# Side chains at a nanobody interface with a bacterial AAA-type ATPase protein

The target was a bacterial ATPase AAA-type core domain-containing protein, or possibly one domain of it.

Target sequence: METQIKDSLITLLDAIKASNGTVVVDEMEKLDKFLDEGRTTLHPQLVHFLEKRSYAKAVMFLGGESDIPVGICGGRAGRPAGN

Starting nanobody (VHH): QVQLVESGGGLVQPGGSLRLSCVASGFTLESDPAVFIGWFRQAPGKEREGLSRIVNFPGTVTSYSDSVKGRFTISRDNAKNTVYLQMNSLKPEDTAVYYCARSLNARFRAEKYDYWGQGTQVTVSS

Structure prediction before any mutation:
Amino acid sequence: METQIKDSLITLLDAIKASNGTVVVDEMEKLDKFLDEGRTTLHPQLVHFLEKRSYAKAVMFLGGESDIPVGICGGRAGRPAGN
Amino acid sequence: QVQLVESGGGLVQPGGSLRLSCVASGFTLESDPAVFIGWFRQAPGKEREGLSRIVNFPGTVTSYSDSVKGRFTISRDNAKNTVYLQMNSLKPEDTAVYYCARSLNARFRAEKYDYWGQGTQVTVSS
Repeated sequence: METQIKDSLITLLDAIKASNGTVVVDEMEKLDKFLDEGRTTLHPQLVHFLEKRSYAKAVMFLGGESDIPVGICGGRAGRPAGN
Repeated sequence: QVQLVESGGGLVQPGGSLRLSCVASGFTLESDPAVFIGWFRQAPGKEREGLSRIVNFPGTVTSYSDSVKGRFTISRDNAKNTVYLQMNSLKPEDTAVYYCARSLNARFRAEKYDYWGQGTQVTVSS
């Protein structure tokens, strides 16, 4: 599940940089599904980041900081509710 | 307080058109965090069905269920804090109470929507 979450987060952040809103919303839906399914088994800190839509912090938590697109700030600006 | 009020329902013949409005108060459609506004409907004896939703992400993002794609169009006017559902080529099967609703969740499922309007009746009949 964590690998799928990380892949979805990276796809989402790339889509934000490319201004591809359709892909952003598709990946947000997948992430909210993973959150619903994994709420009791995922690390509490990762659950917190996903609930707050702190996606860049979620990638950093999963050890993928170098995978964050250049120009994405640490979290919330320029994304749908909860980014 | 968050409120959503639907209007524009009524009786229409098959093949006709209606435009529903959903006026929001207590929040703005351009809020941060951005919110998903969806249209749902419920016919007697059926489950509430998601039809279309709209969100303001960098650029407006819309989606449609297969049952209404090509016939219904969701839109919004941020200055009026209003979301619309233009319904064309209406069929008797479209007869239902239509609701608008708000969610912070990206899953287009009725149980994820936390604020609901009171609904407006649409009846498609000869």

The site centred on a target helix, with a nonpolar stretch at Gly21, Val24, Val25 and Met28 followed by charged Glu29, Asp32, Lys33 and Asp36. The starting binder covered the nonpolar stretch with Phe36, Phe57 and Val61, and met the charged part mainly with CDR3.

Numbering is sequential along each chain and follows no antibody scheme. Both chains have an Arg53. All structures and rankings here were computed, and none was measured in an experiment.

## 1. Arg53 to Ile, Arg107 to Gln

Changing binder Arg53 to Ile in CDR2 and Arg107 to Gln in CDR3 ranked far lower than the start. These arginines had formed salt bridges with target Glu29 and Asp36, respectively. The variant had no reliable placement on the target. Losing charge against an acidic surface is a plausible cause, though the edits cannot be judged separately.

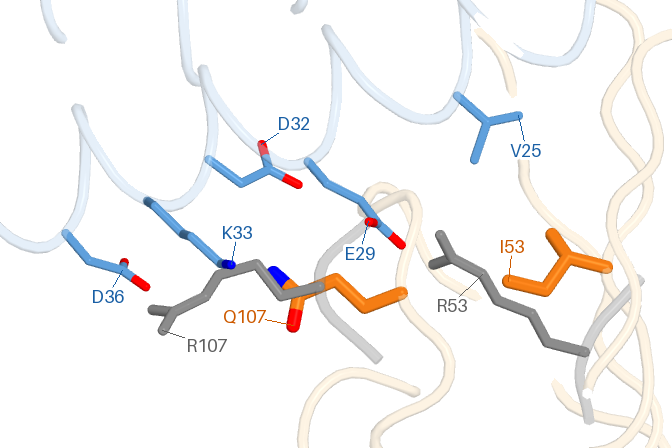
Binder Arg107 to Gln and Arg53 to Ile, with old side chains gray, new ones orange, and target residues including Glu29 and Asp36 blue. Dashes in these pictures mark polar contacts in a single prediction; the text follows the consensus of the predictions, so the two can differ.

## 2. Val55 to Arg, Ala106 to Arg

With Val55 to Arg in CDR2 and Ala106 to Arg in CDR3, the binder fell far below the start. Val55 had only grazed target Val25, whereas Ala106 had nestled against target Met28 and Glu29 and made a backbone hydrogen bond to Asp32. No trustworthy complex emerged, perhaps because these positions lacked room for long, charged side chains.

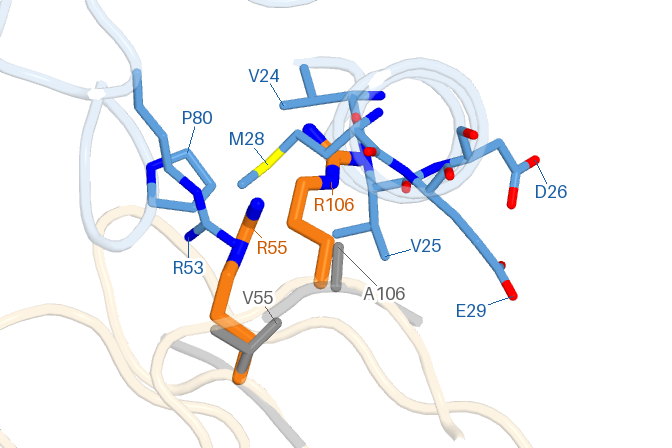
Binder Ala106 to Arg and Val55 to Arg, laid onto the earlier design's pose near target Val25, Met28 and Glu29.

## 3. Ala34 to Glu, Phe108 to Lys

Binder Ala34 to Glu in CDR1, paired with Phe108 to Lys in CDR3, ranked lower than the start. Ala34 had rested on target Pro80, and Phe108 had brushed target Glu29. Both edits put charge in place of a nonpolar group, which may have hurt, but the new arrangement was too uncertain to read.

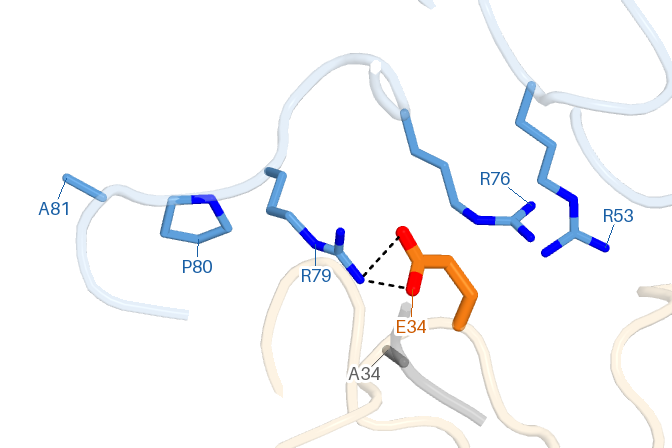
Binder Ala34 to Glu beside target Arg53, Arg79 and Pro80.

## 4. Arg107 to Tyr, Phe108 to Gln

The CDR3 edits Arg107 to Tyr and Phe108 to Gln lowered the rank, leaving the start as the running best. Binder Arg107 had lain along target Asp32 and Lys33 while pairing with Asp36. Tyrosine cannot form that salt bridge, but without a dependable pose the cause stayed open.

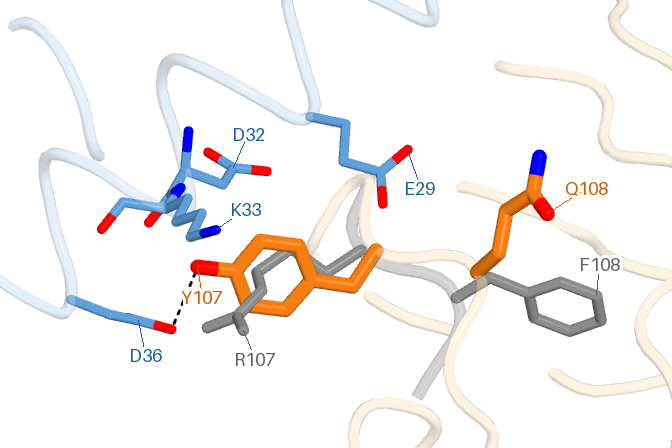
Binder Arg107 to Tyr and Phe108 to Gln with target Glu29, Asp32, Lys33 and Asp36.

## 5. Pro58 to Leu, Arg107 to Ile

Binder Pro58 to Leu in CDR2 and Arg107 to Ile together ranked far higher than the start, and both were carried forward. Pro58 had scarcely reached target Gly78, while Leu58 settled against target Ile16. Ile107 kept the packing on target Asp32 and Lys33 but gave up the Asp36 salt bridge. Binder Val55 also closed onto target Val25.

That salt bridge was evidently dispensable here. Better nonpolar packing may explain the gain, since even charged residues offer carbon stems to lean on, but neither edit can take sole credit.

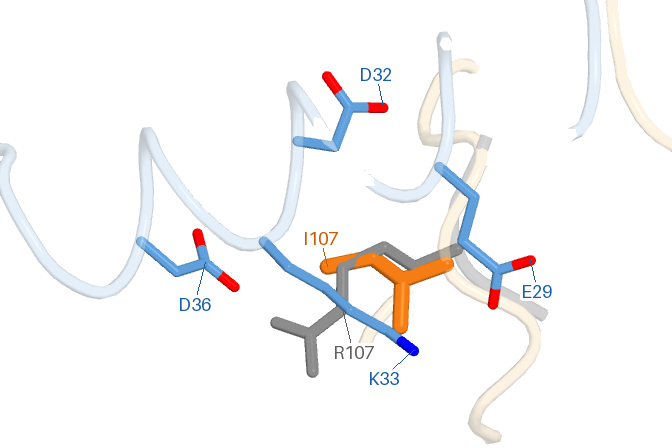
Binder Arg107 to Ile near target Asp32, Lys33 and Asp36.

## 6. Val55 to Phe, Phe57 to Tyr, Ile107 to His

Combining binder Val55 to Phe, Phe57 to Tyr and Ile107 to His ranked far lower than the running best, variant 5. In CDR2, Val55 had touched target Val25, and Phe57 had covered target Val24 and Met28. The variant could not be placed with confidence. Added bulk or polarity over that greasy patch could be responsible, as could losing Ile107.

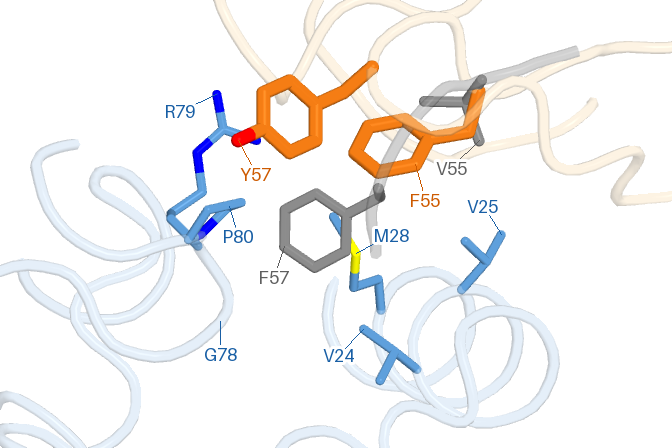
Binder Phe57 to Tyr and Val55 to Phe, laid onto the earlier design's pose by target Val24, Val25 and Met28.

## 7. Phe36 to Tyr, Lys112 to Gly

The edits Phe36 to Tyr in CDR1 and Lys112 to Gly in CDR3 sent the rank far below the running best. Binder Phe36 had leaned on target Val25, and binder Lys112 had paired with target Asp36. No clear binding mode remained. With Arg107 already gone, glycine removed the remaining positive partner of Asp36, a possible cost alongside the new hydroxyl near a valine.

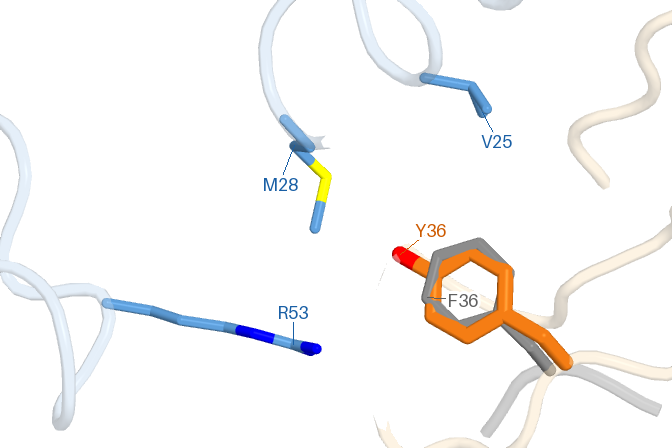
Binder Phe36 to Tyr with target Val25, Met28 and Arg53.

## 8. Leu58 to Tyr, Leu104 to Pro

Binder Leu58 to Tyr with Leu104 to Pro in CDR3 ranked about level with the running best, and neither was kept. Tyr58 retained target Ile16 and also reached Ser19, Val24 and Pro80. Pro104 preserved the backbone hydrogen bond to target Arg53. Meanwhile, binder Phe57 took over from Val55 on target Val25. The wider aromatic footprint brought no net gain in this pairing.

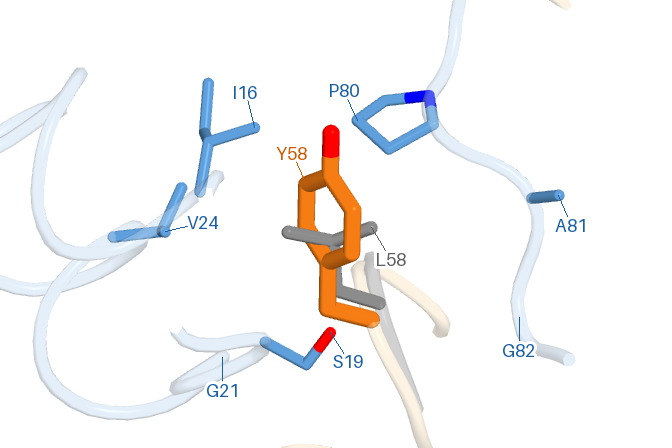
Binder Leu58 to Tyr among target Ile16, Ser19, Val24 and Pro80.

## 9. Pro33 to Ala, Phe57 to Leu

With Pro33 to Ala in CDR1 and Phe57 to Leu, the binder ranked higher, and both edits joined the running best. Position 33 made no consistent target contact before or after. Leu57 stayed on target Met28 and shifted from Val24 to Val25. Binder Leu58 added target Ser19, while binder Val55 lost its packing on Val25.

An aliphatic side chain may fit this helix face better than a flat ring, although an indirect effect of Ala33 on loop shape is also possible.

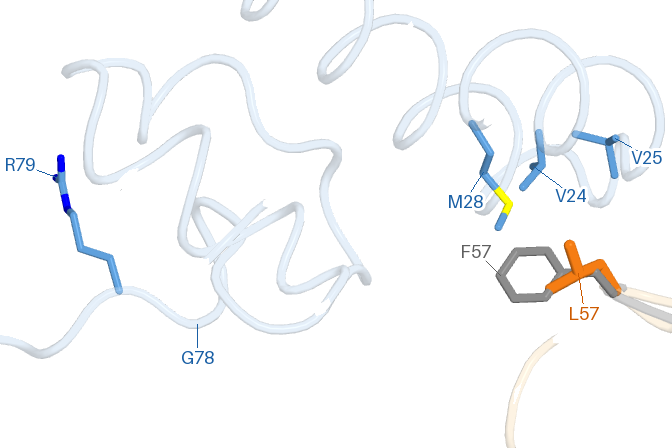
Binder Phe57 to Leu beside target Val24, Val25 and Met28.

## 10. Val61 to Lys, Asn105 to Gln

Changing Val61 to Lys in CDR2 and Asn105 to Gln in CDR3 ranked far lower than variant 9. Binder Val61 had sat against target Gly21, Thr22 and Val25, and binder Asn105 against target Asp32. The new pose was unreliable. Glycine lets a partner approach the helix backbone closely, so lysine may have been too long.

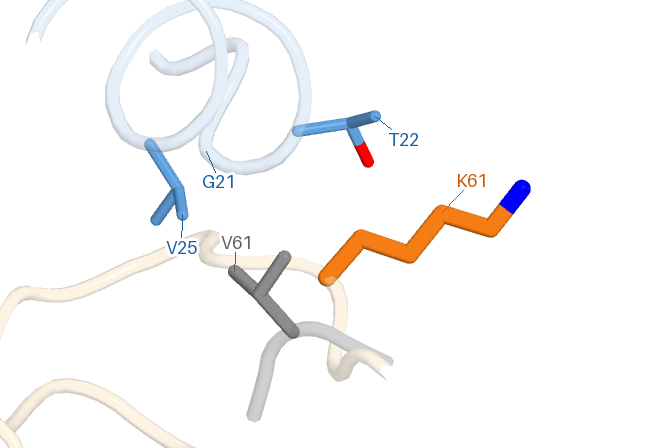
Binder Val61 to Lys facing target Gly21, Thr22 and Val25.

## 11. Val61 to Pro, Asn105 to Ser

Binder Val61 to Pro plus Asn105 to Ser landed far below the running best. Pro61 held no stable contact where valine had packed, and Ser105 only skimmed target Asp32 and Arg53. Binder Leu57 and Leu58 also let go of target Val25 and Ile16, respectively. Losses across CDR2 suggest that proline's constrained backbone disturbed the loop.

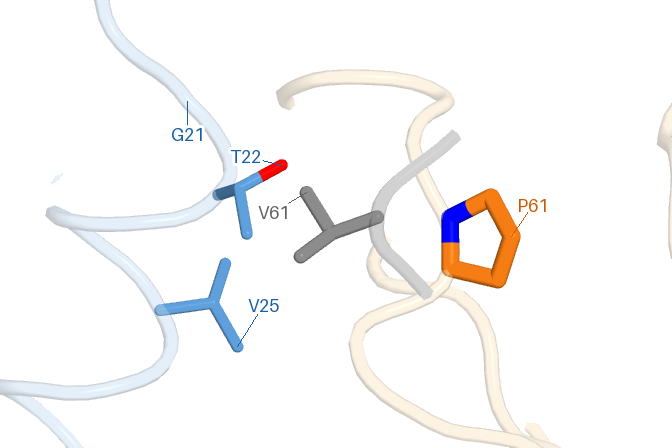
Binder Val61 to Pro with target Gly21, Thr22 and Val25.

## 12. Ala106 to Lys, Ile107 to Glu

The variant carrying binder Ala106 to Lys and Ile107 to Glu ranked far lower than the running best. It gave no credible pose. As with arginine earlier, lysine may have overfilled alanine's place against target Met28 and Glu29. Glutamate, replacing the isoleucine on target Asp32 and Lys33, would also bring negative charge to an acidic patch.

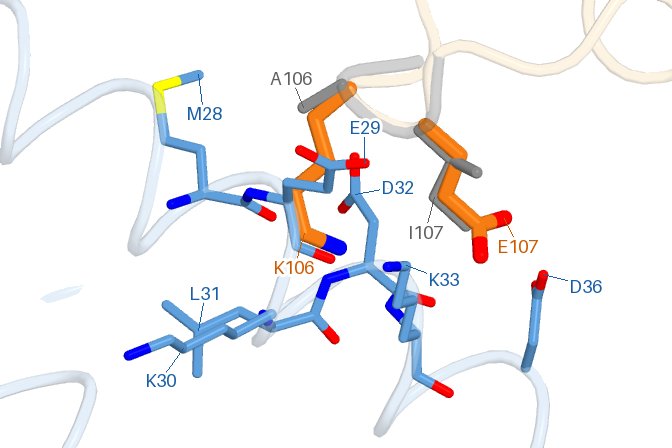
Binder Ala106 to Lys and Ile107 to Glu, laid onto the earlier design's pose near target Met28, Glu29, Asp32 and Lys33.

## 13. Arg53 to His, Leu58 to Gln, Asn105 to His

Together, binder Arg53 to His, Leu58 to Gln and Asn105 to His dropped the rank far below the running best. The original residues had met target Glu29, the Ile16 and Ser19 patch, and Asp32, respectively. Their replacements could not be located reliably. Short, mostly neutral histidine probably could not sustain the Glu29 salt bridge, and glutamine is a polar substitute for leucine.

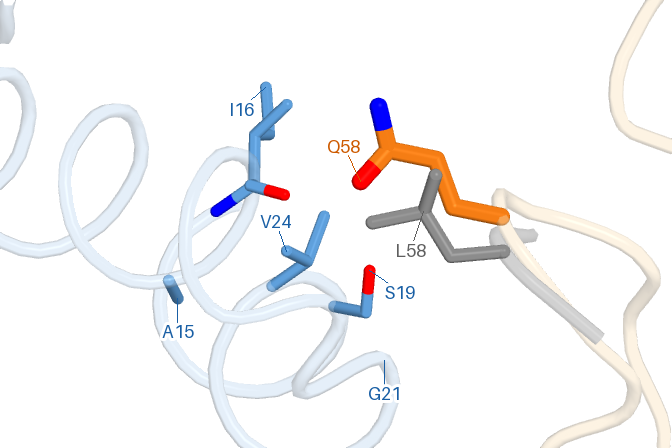
Binder Leu58 to Gln, laid onto the earlier design's pose by target Ile16, Ser19 and Val24.

## 14. Val61 to Thr, Ile107 to Glu

Pairing binder Val61 to Thr with Ile107 to Glu ranked far lower than the running best. Thr61 kept target Gly21 and Val25 but lost Thr22, and binder Leu57 came off Val25. Glu107 still touched target Lys33, but it left Asp32 and sat close to Asp36. Repulsion between those negative charges is a likely contributor.

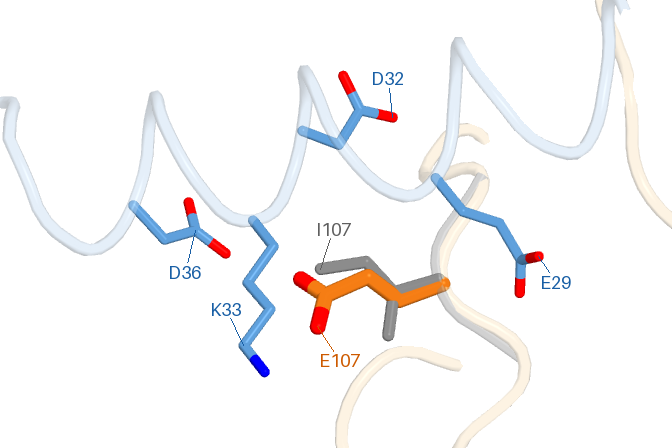
Binder Ile107 to Glu near target Asp32, Lys33 and Asp36, with the old binder laid onto the new pose.

## 15. Ala34 to Tyr, Val61 to Glu

With Ala34 to Tyr and Val61 to Glu, the binder ranked lower than the running best. Tyr34 pressed against target Met28 and Arg53, which alanine had hardly reached. Glu61 kept target Gly21 and Val25 and hydrogen bonded to the backbone and side chain of Thr22. Binder Leu58, however, lost target Ile16. These contacts do not clearly explain the drop, though stripping water from glutamate may have been costly.

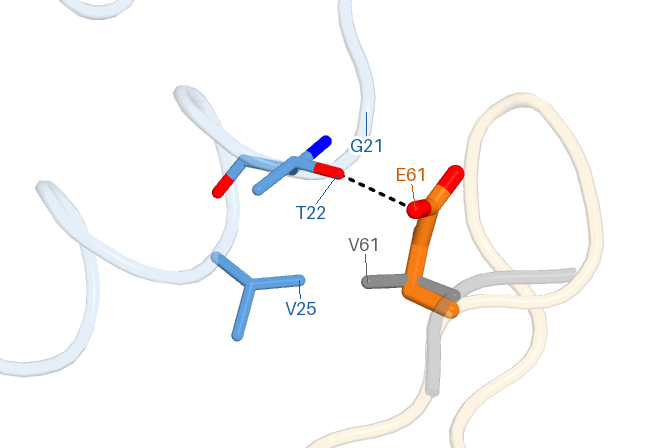
Binder Val61 to Glu beside target Gly21, Thr22 and Val25.

## 16. Leu57 to Ile, Val61 to Thr, Asn105 to Ser

Binder Leu57 to Ile, Val61 to Thr and Asn105 to Ser ranked higher than variant 9, and all were carried forward. Ile57 added target Val24 to Val25 and Met28. Thr61 held target Gly21 and Val25 without Thr22, Ser105 loosened the contact with target Asp32, and binder Leu58 left target Ile16.

Fuller coverage of the nonpolar patch by Ile57 is a reasonable explanation, but it was not isolated. Thr61 and Ser105 had each appeared in a far lower variant, which points suspicion toward their partners there, Glu107 and Pro61.

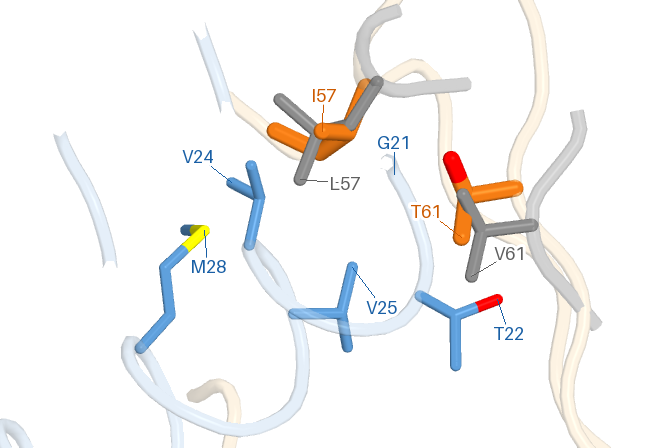
Binder Leu57 to Ile and Val61 to Thr with target Gly21, Val24, Val25 and Met28.

## 17. Phe36 to Leu, Ile107 to Leu, Phe108 to Ser

Changing binder Phe36 to Leu, Ile107 to Leu and Phe108 to Ser ranked far lower than the running best. Phe36 had lightly touched target Val25, Met28 and Arg53, Ile107 had rested on target Asp32 and Lys33, and Phe108 had made a backbone hydrogen bond to target Glu29. No convincing complex resulted. The old contacts explain little, but the rings may have supported the binder's own loops.

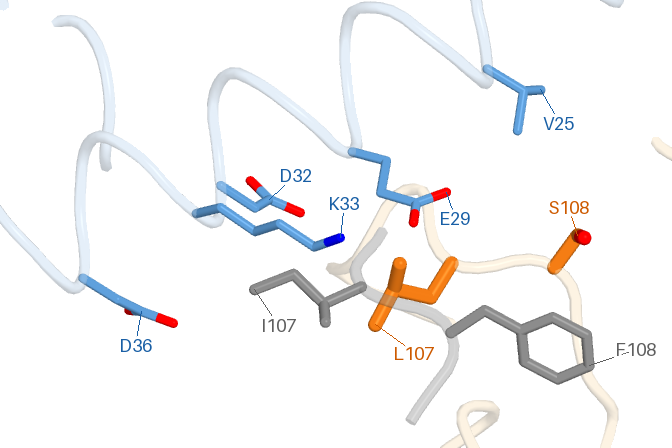
Binder Ile107 to Leu and Phe108 to Ser near target Glu29, Asp32 and Lys33.

## The overall best and what the target wants

Variant 16 was the overall best and ranked far higher than the start, with a confidently predicted interface. It carried Pro33 to Ala, Phe57 to Ile, Pro58 to Leu, Val61 to Thr, Asn105 to Ser and Arg107 to Ile.

Final sequence: QVQLVESGGGLVQPGGSLRLSCVASGFTLESDAAVFIGWFRQAPGKEREGLSRIVNILGTTTSYSDSVKGRFTISRDNAKNTVYLQMNSLKPEDTAVYYCARSLSAIFRAEKYDYWGQGTQVTVSS

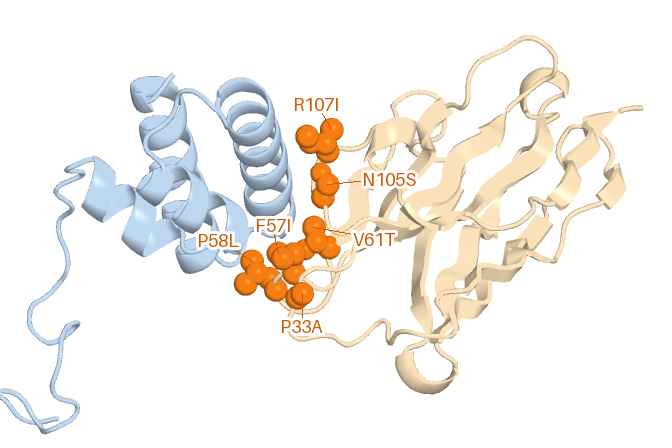
The whole final complex, with the target pale blue, the binder pale orange, and side chains that differ from the start as orange spheres.

In CDR2, the predictions favored a branched aliphatic residue at 57 over target Val24, Val25 and Met28, and leucine at 58 beside target Ser19 and Asn20, with tyrosine apparently tolerated. Position 61 suited compact valine or threonine against target Gly21 and Val25.

Along the charged stretch, they favored small Ala106 against target Met28 and Glu29, and Ile107 across target Asp32 and Lys33. Every running best kept the salt bridges from binder Arg53 to target Glu29 and from binder Lys112 to target Asp36. Backbone hydrogen bonds at binder 104, 106 and 108 completed the final interface.

The predictions argued against bulk at binder 55 or 106, charge or proline at 61, an acid at 107, and replacing Phe36, Arg53, Phe108 or Lys112. Because every variant combined edits, each of these preferences remains an inference.